User: The target is a colicin immunity protein from Pseudomonas.

Target sequence: MSMELVILAKTFVSGGVPADQFAKSYMKSWKSEGEGGFLQKDDPELSECCSDIFMHADCYQPEPGRDESETDEGEFRKRVRDTLDKFKLI

Starting minibinder: GRKLRIRVKDEDGEEIEVDIEIDEETGEVEVKVRDEEGKEYEERVYNDGAEAKVFRFAKGLRVIIIRSDYSNLIFVYVIRKGVEKKVIINLEQ

Here is the predicted structure of the unmutated complex.
Amino acid sequence: MSMELVILAKTFVSGGVPADQFAKSYMKSWKSEGEGGFLQKDDPELSECCSDIFMHADCYQPEPGRDESETDEGEFRKRVRDTLDKFKLI
Amino acid sequence: GRKLRIRVKDEDGEEIEVDIEIDEETGEVEVKVRDEEGKEYEERVYNDGAEAKVFRFAKGLRVIIIRSDYSNLIFVYVIRKGVEKKVIINLEQ
């Protein structure tokens, strides 16, 4: 459910999980919730929040040589935090 | 389908045009990137109902299209140093 994704993102922002692990877990959970067939309509704002965070995870590149569209761990965490704050979830 | 045209400057300051066409019923997505000289760099066809598709272009341009089974929304992001453009498409009819 979308709240599980939010909880995972809050854990990442607070430093409870490394960025590589968060990105993998988030995208896996996102796909699993999309494929499960038990999903209900969510609040549009919650859906937007989770979509924004997916986009931030996709832009995360841990290796050097990042292009302008890519982020390191610090910027990734900042953008996820800003997204959660924007939707009043922190 | 829904058509979007977005103009963005690349890393060299050159204007590029991103054309996106979305078939809301099938989830098929076409993306074309064209420079100021009219040369097309990349064209993709996206025809499954999958949750997210990412198009990565030279010069640090990324287009992300997300369709959520949670809602009737499609989110389109055009990204360079941050989100240059975000479009929300409501499929509710």

All structures and effects here are predictions, with no binding measurements behind them. What does S68D/Y70K do to the binder?

Reply: Predicted affinity is higher, and this variant becomes the parent sequence. Binder S68 only grazes target S47, whereas D68 hydrogen-bonds to it, despite the like charge of target D42 nearby. In the adjoining binder loop, Y70 rests against target E33 and L39; K70 instead lies against F38 and D42 and hydrogen-bonds to the backbones of G36 and D42. The added polar contacts may help, but neither change can be credited alone.

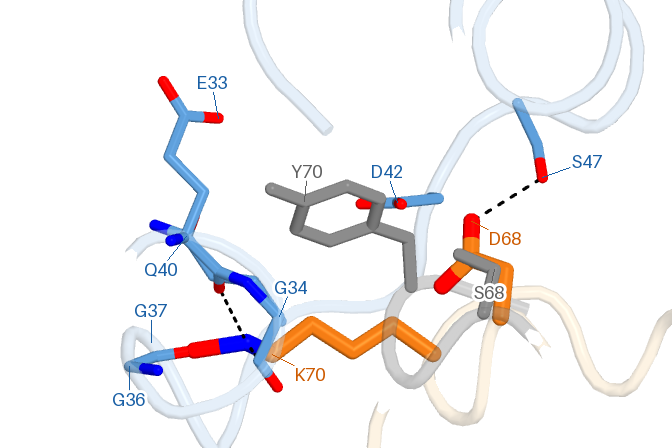
S68D/Y70K near target E33, G36, D42 and S47, with old side chains gray, new ones orange and target residues blue. In every panel, a dashed line is a polar contact in that particular model; the text counts only contacts that most of the models share.

User: What about L4I?

Reply: Predicted affinity is essentially unchanged, so the parent sequence stays. Neither side chain at this first-strand position keeps contact with the target.

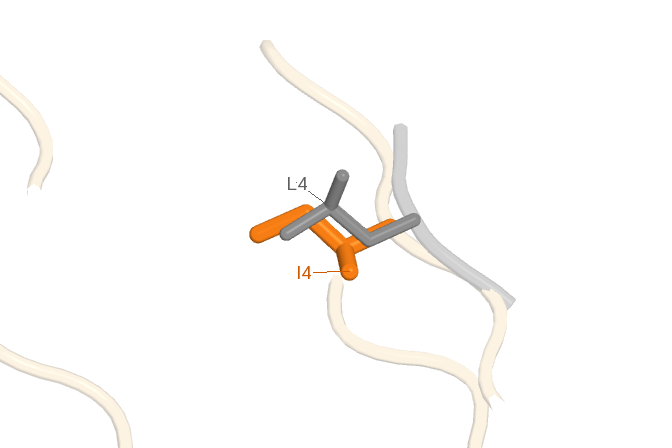
L4I, with no target residue close enough to draw.

User: How does R62Y fare?

Reply: It is predicted to weaken binding greatly and is dropped. On binder strand 6, R62 forms salt bridges with target D58 and E70 and touches C59. With tyrosine, the binder cannot be placed reliably. A neutral ring probably cannot replace a positive charge between these acidic residues.

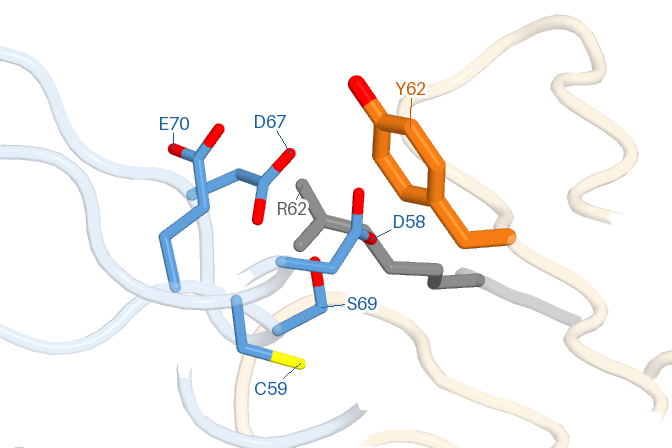
R62Y laid onto the parent's pose, near target D58, C59 and E70.

User: And E51D/F75Y?

Reply: The modelled interface is about as good as before, and the parent sequence stands. Either acid at binder position 51 just brushes target W30. On strand 7, Y75 keeps the phenylalanine's packing against target S47, E48 and S51, adding hydrogen bonds to S47 and the E48 backbone. Binder K70 loses its contacts with target G36 and D42, which may offset the gains.

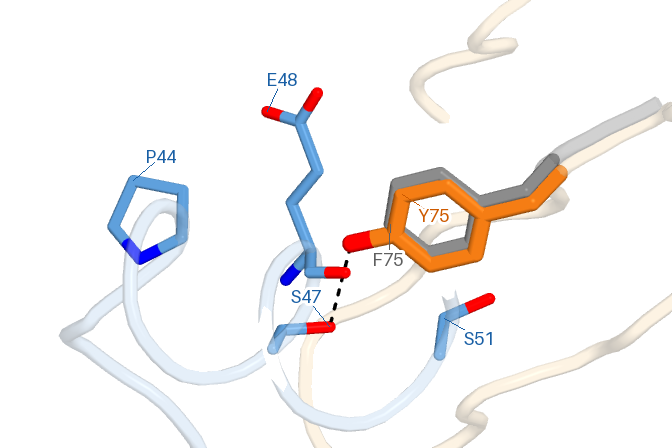
F75Y beside target P44, S47, E48 and S51.

User: What happens with S71R/I79A?

Reply: Predicted affinity is lower, so neither change is kept. Binder loop residue S71 hydrogen-bonds to target S47; arginine bonds to the Q40 backbone instead and leans on K41 and S47. On strand 7, binder I79 covers target M55, C59 and S69, while alanine scarcely reaches S69. Lost hydrophobic packing is a plausible cause, though the arginine could contribute.

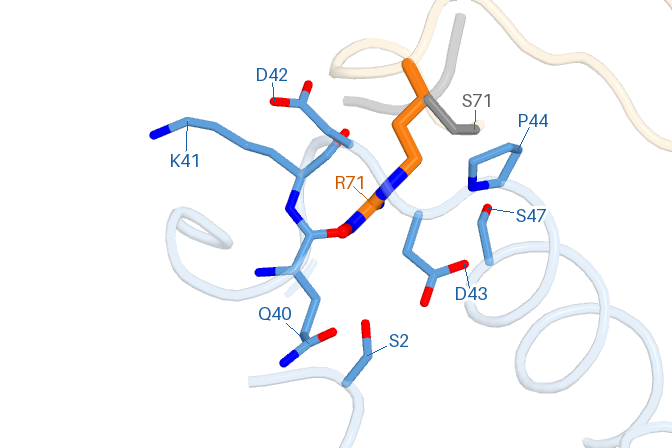
S71R near target Q40, K41, D42 and S47.

User: What does I64F/I79N do?

Reply: The modelled interface deteriorates sharply, and the pair is discarded. In the parent sequence, both isoleucines contact target M55, with I64 also meeting target D58. The variant has no dependable pose, so its contacts are unknown. Phenylalanine may crowd this patch, and asparagine may be too polar for it.

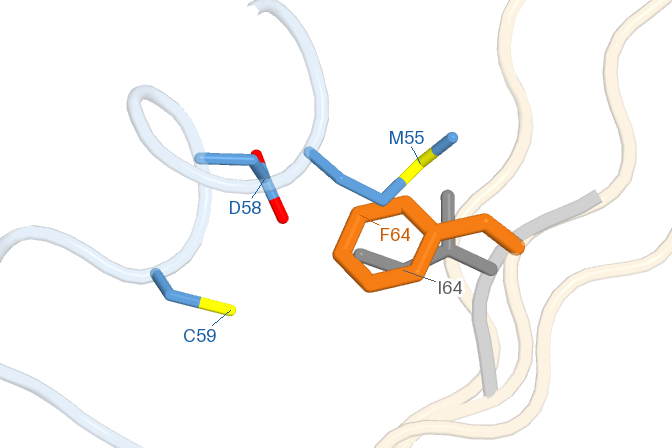
I64F with target M55, D58 and C59.

User: What about E51N?

Reply: This change is expected to enhance affinity, and it joins the parent sequence. Binder loop residue E51 only skims target W30, whereas N51 settles against it. A neutral amide may suit the aromatic surface better than glutamate or aspartate. Elsewhere, binder R62 gains a hydrogen bond to target S69, but binder R56 loses its salt bridge with target D58, among other losses, so the contacts explain the gain only partly.

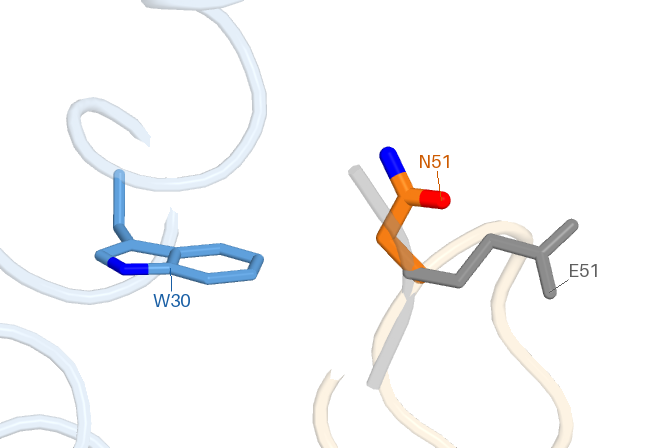
E51N beside target W30.

User: How does V54T compare?

Reply: Predicted affinity holds level, and valine stays. On binder strand 5, V54 sits against target D58. The similarly shaped threonine keeps that contact and adds a hydrogen bond, which perhaps only repays the cost of taking water from its hydroxyl.

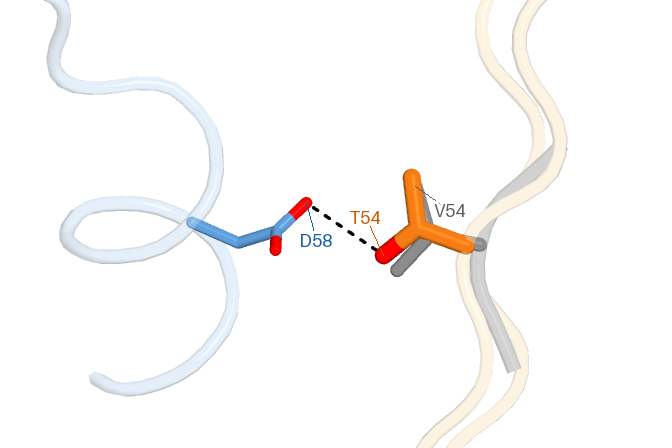
V54T beside target D58.

User: And I66A?

Reply: It is predicted to leave binding about the same and is not adopted. Binder I66, on strand 6, touches target W30, S51 and F54; alanine retains only W30. New contacts may compensate, as binder N51 bonds to the target K31 backbone and binder I79 regains target C59.

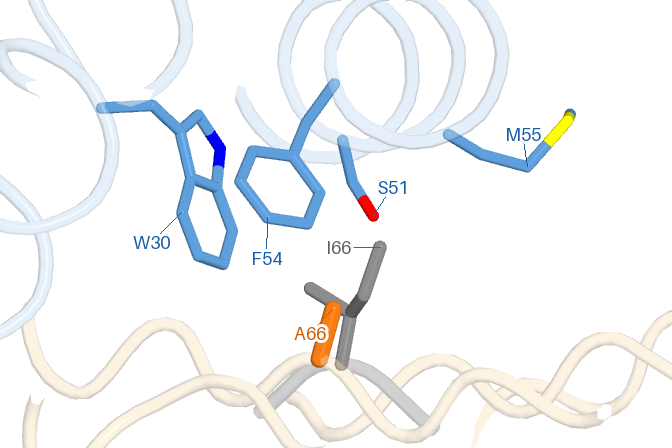
I66A near target W30, S51, F54 and M55.

User: What does V54I do?

Reply: The complex is predicted to be about equally stable, so the parent sequence remains. Isoleucine meets target D58 just as valine does, and added packing elsewhere brings no evident benefit.

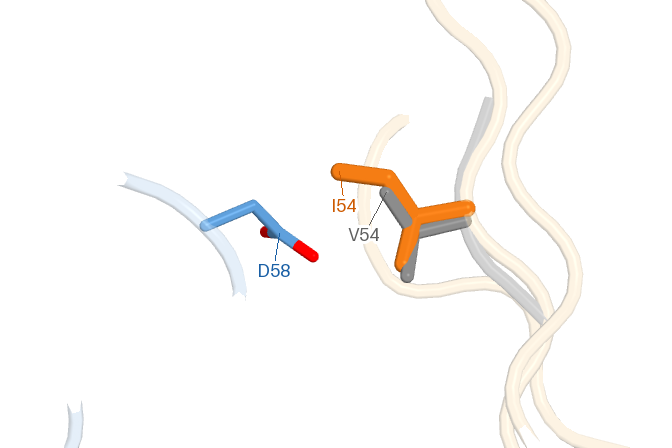
V54I next to target D58.

User: What about D68G/K81R?

Reply: The pair is predicted to destabilize the complex and is set aside. Glycine removes binder D68's hydrogen bond to target S47. Binder S71 also loses its bond there, and binder N51 its packing against target W30. In a binder loop, R81 keeps the lysine's contact with target E68, adding a salt bridge to it and a hydrogen bond to target R79. The losses, perhaps with a more flexible strand, seem to outweigh these gains, though the changes are not separated.

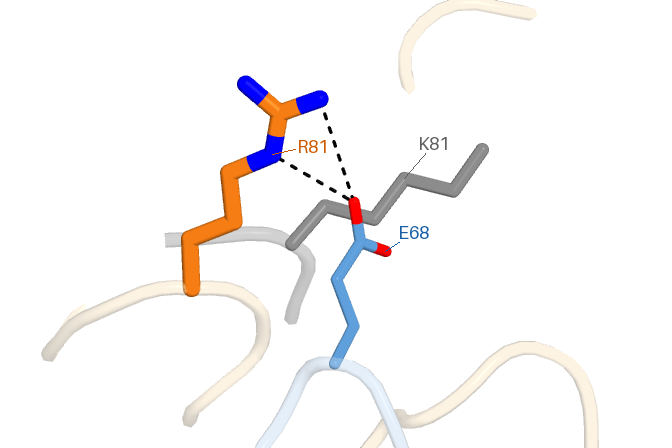
K81R beside target E68.

User: How does S71A/I79V fare?

Reply: Predicted affinity hardly moves, and the parent sequence is retained. Alanine gives up binder S71's hydrogen bond to target S47, while V79 preserves the isoleucine's contacts with target M55 and S69. A smaller branched hydrophobic residue appears sufficient there.

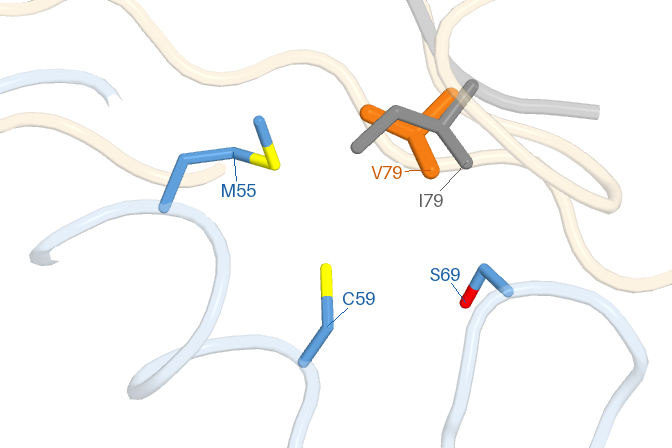
I79V near target M55, C59 and S69.

User: What happens with Y77K?

Reply: Predicted affinity is much lower, so tyrosine stays. On binder strand 7, Y77 lies against target D52 and M55 and hydrogen-bonds to S51 and to both the side chain and backbone of D52. Lysine keeps only the M55 contact. Although a positive charge might look suitable beside an aspartate, this site apparently needs a rigid ring holding a hydroxyl in place.

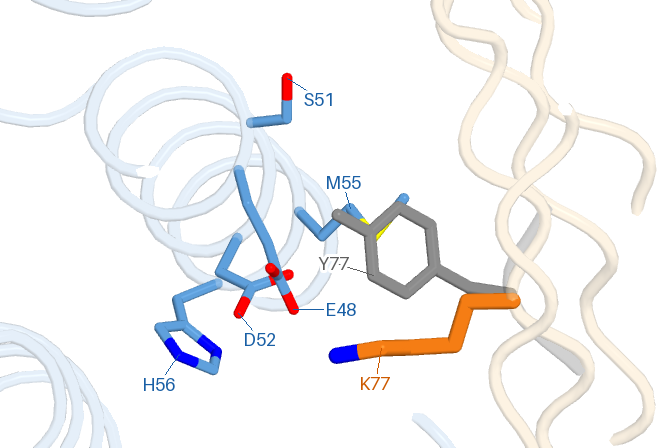
Y77K among target S51, D52 and M55.

User: And L73R/Y77K?

Reply: This variant is expected to reduce affinity greatly and is not carried forward. Binder L73, also on strand 7, rests on target P44; arginine hydrogen-bonds to that residue's backbone and forms a salt bridge with target E48. Binder K77 again lacks the tyrosine's hydrogen bonds, and the arginine's new contacts do not appear to make up for them.

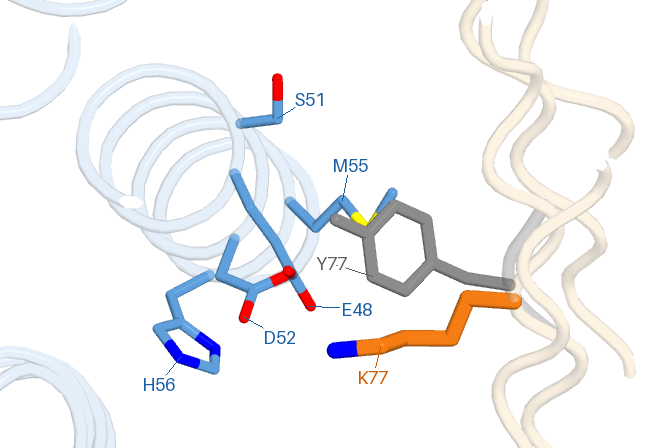
Y77K near target E48, S51, D52 and M55.

User: What does K70R/Y77Q do?

Reply: It is predicted to weaken binding, leaving the parent sequence in place. Binder K70 now bonds only to the target E33 backbone, whereas R70 forms salt bridges with target E33 and D42, hydrogen-bonds to S2 and touches F38. Yet binder Q77, like lysine, retains only target M55. Loss of the tyrosine's bonds probably dominates. The decline is smaller than with Y77K, which could reflect either new residue.

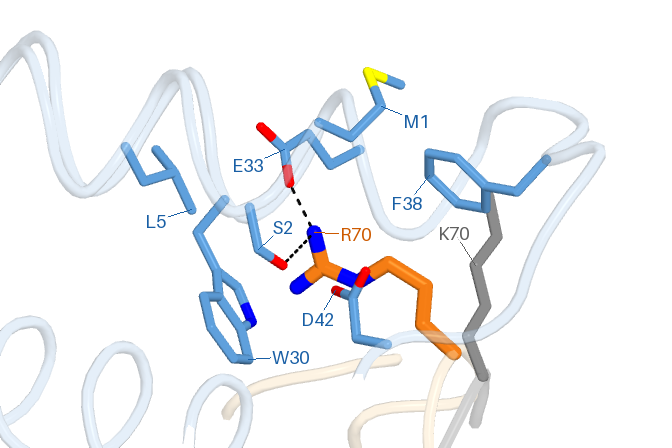
K70R near target S2, E33, F38 and D42.

User: What about I16V/S71A?

Reply: The modelled interface is comparable, and neither change is taken up. Binder position 16, on strand 2, has no lasting target contact with either residue. A71 again gives up the hydrogen bond to target S47, suggesting that this bond is dispensable.

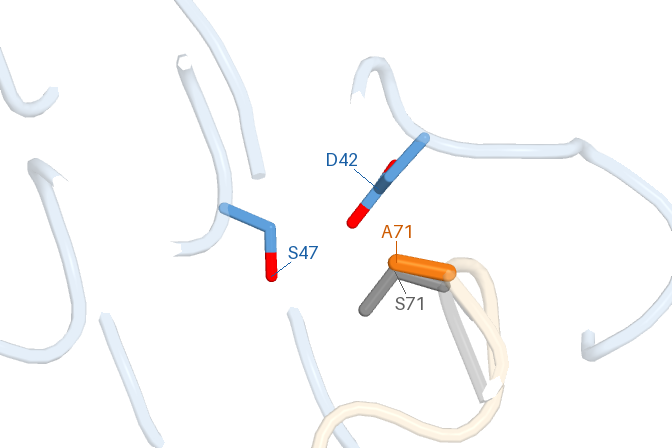
S71A beside target D42 and S47.

User: How does L73S compare?

Reply: The modelled interface deteriorates, so leucine is kept. Binder L73 covers target P44, while serine makes no persistent contact, and binder I66 also loses touch with target S51. A short polar side chain is probably a poor partner for proline's nonpolar ring.

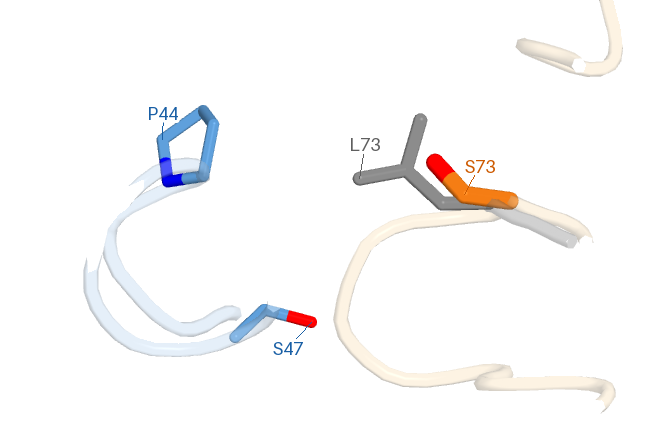
L73S near target P44 and S47.

User: And T26K?

Reply: No real shift in affinity is predicted, and the parent sequence stays. Neither threonine nor lysine in this binder loop engages the target consistently.

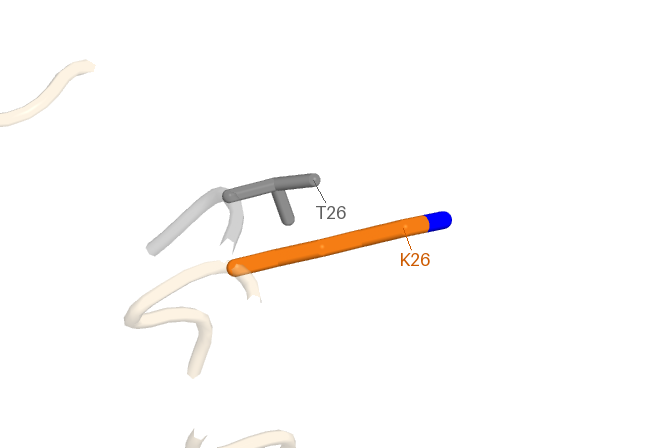
T26K, with the old binder laid onto the new pose and no target residue near enough to draw.

User: What happens with V54I/S71A?

Reply: Predicted affinity is similar, so the pair is not kept. Binder I54 maintains the valine's contact with target D58, and A71 trades the serine's hydrogen bond for glancing contact with target D42 and S47. This agrees with the earlier variants carrying either change.

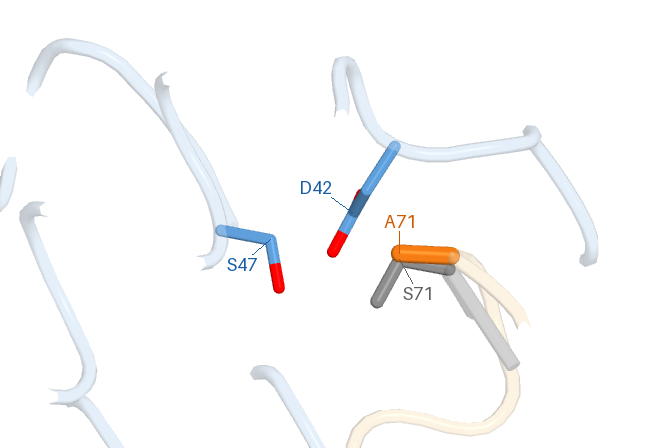
S71A with target D42 and S47.

User: Which design is best overall?

Reply: The best carries E51N/S68D/Y70K. Its predicted affinity is far higher than the starting design's, and its interface is modelled with confidence.

Final sequence: GRKLRIRVKDEDGEEIEVDIEIDEETGEVEVKVRDEEGKEYEERVYNDGANAKVFRFAKGLRVIIIRDDKSNLIFVYVIRKGVEKKVIINLEQ

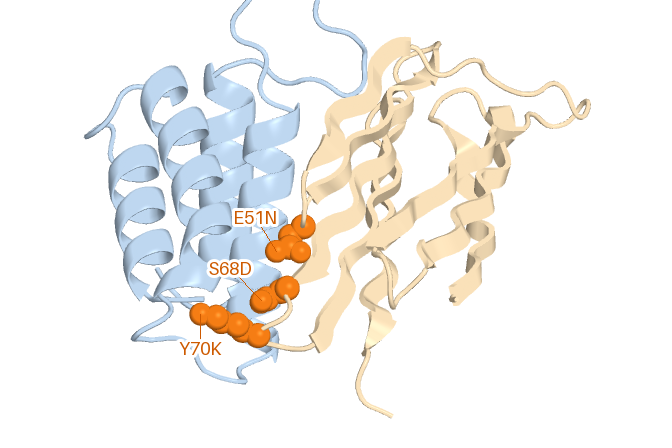
The final complex, with the target pale blue, the binder pale orange and the E51N/S68D/Y70K side chains as orange spheres.

User: What does this target want from a binder?

Reply: The predictions most clearly favor arginine at binder position 62, pairing with target D58 and E70, and tyrosine at 77, bonding to target S51 and D52. They also favor hydrophobic cover for target P44 from leucine at 73. Branched hydrophobic residues at binder positions 64 and 79 appear to suit target M55, with valine tolerated at 79, though that evidence comes from paired changes.

Around this core, the predictions prefer a neutral asparagine at binder position 51 against target W30, and aspartate at 68, bonding to target S47, together with lysine at 70. Binder position 54 accepts threonine or isoleucine, and 66 and 71 accept alanine.

The changes to avoid are those that remove the charge at 62, replace the tyrosine at 77 with a flexible polar side chain or put serine at 73. Paired changes also cast doubt on phenylalanine at 64, glycine at 68 and alanine or asparagine at 79. In these variants, extra salt bridges elsewhere never restore the predicted affinity lost with binder Y77.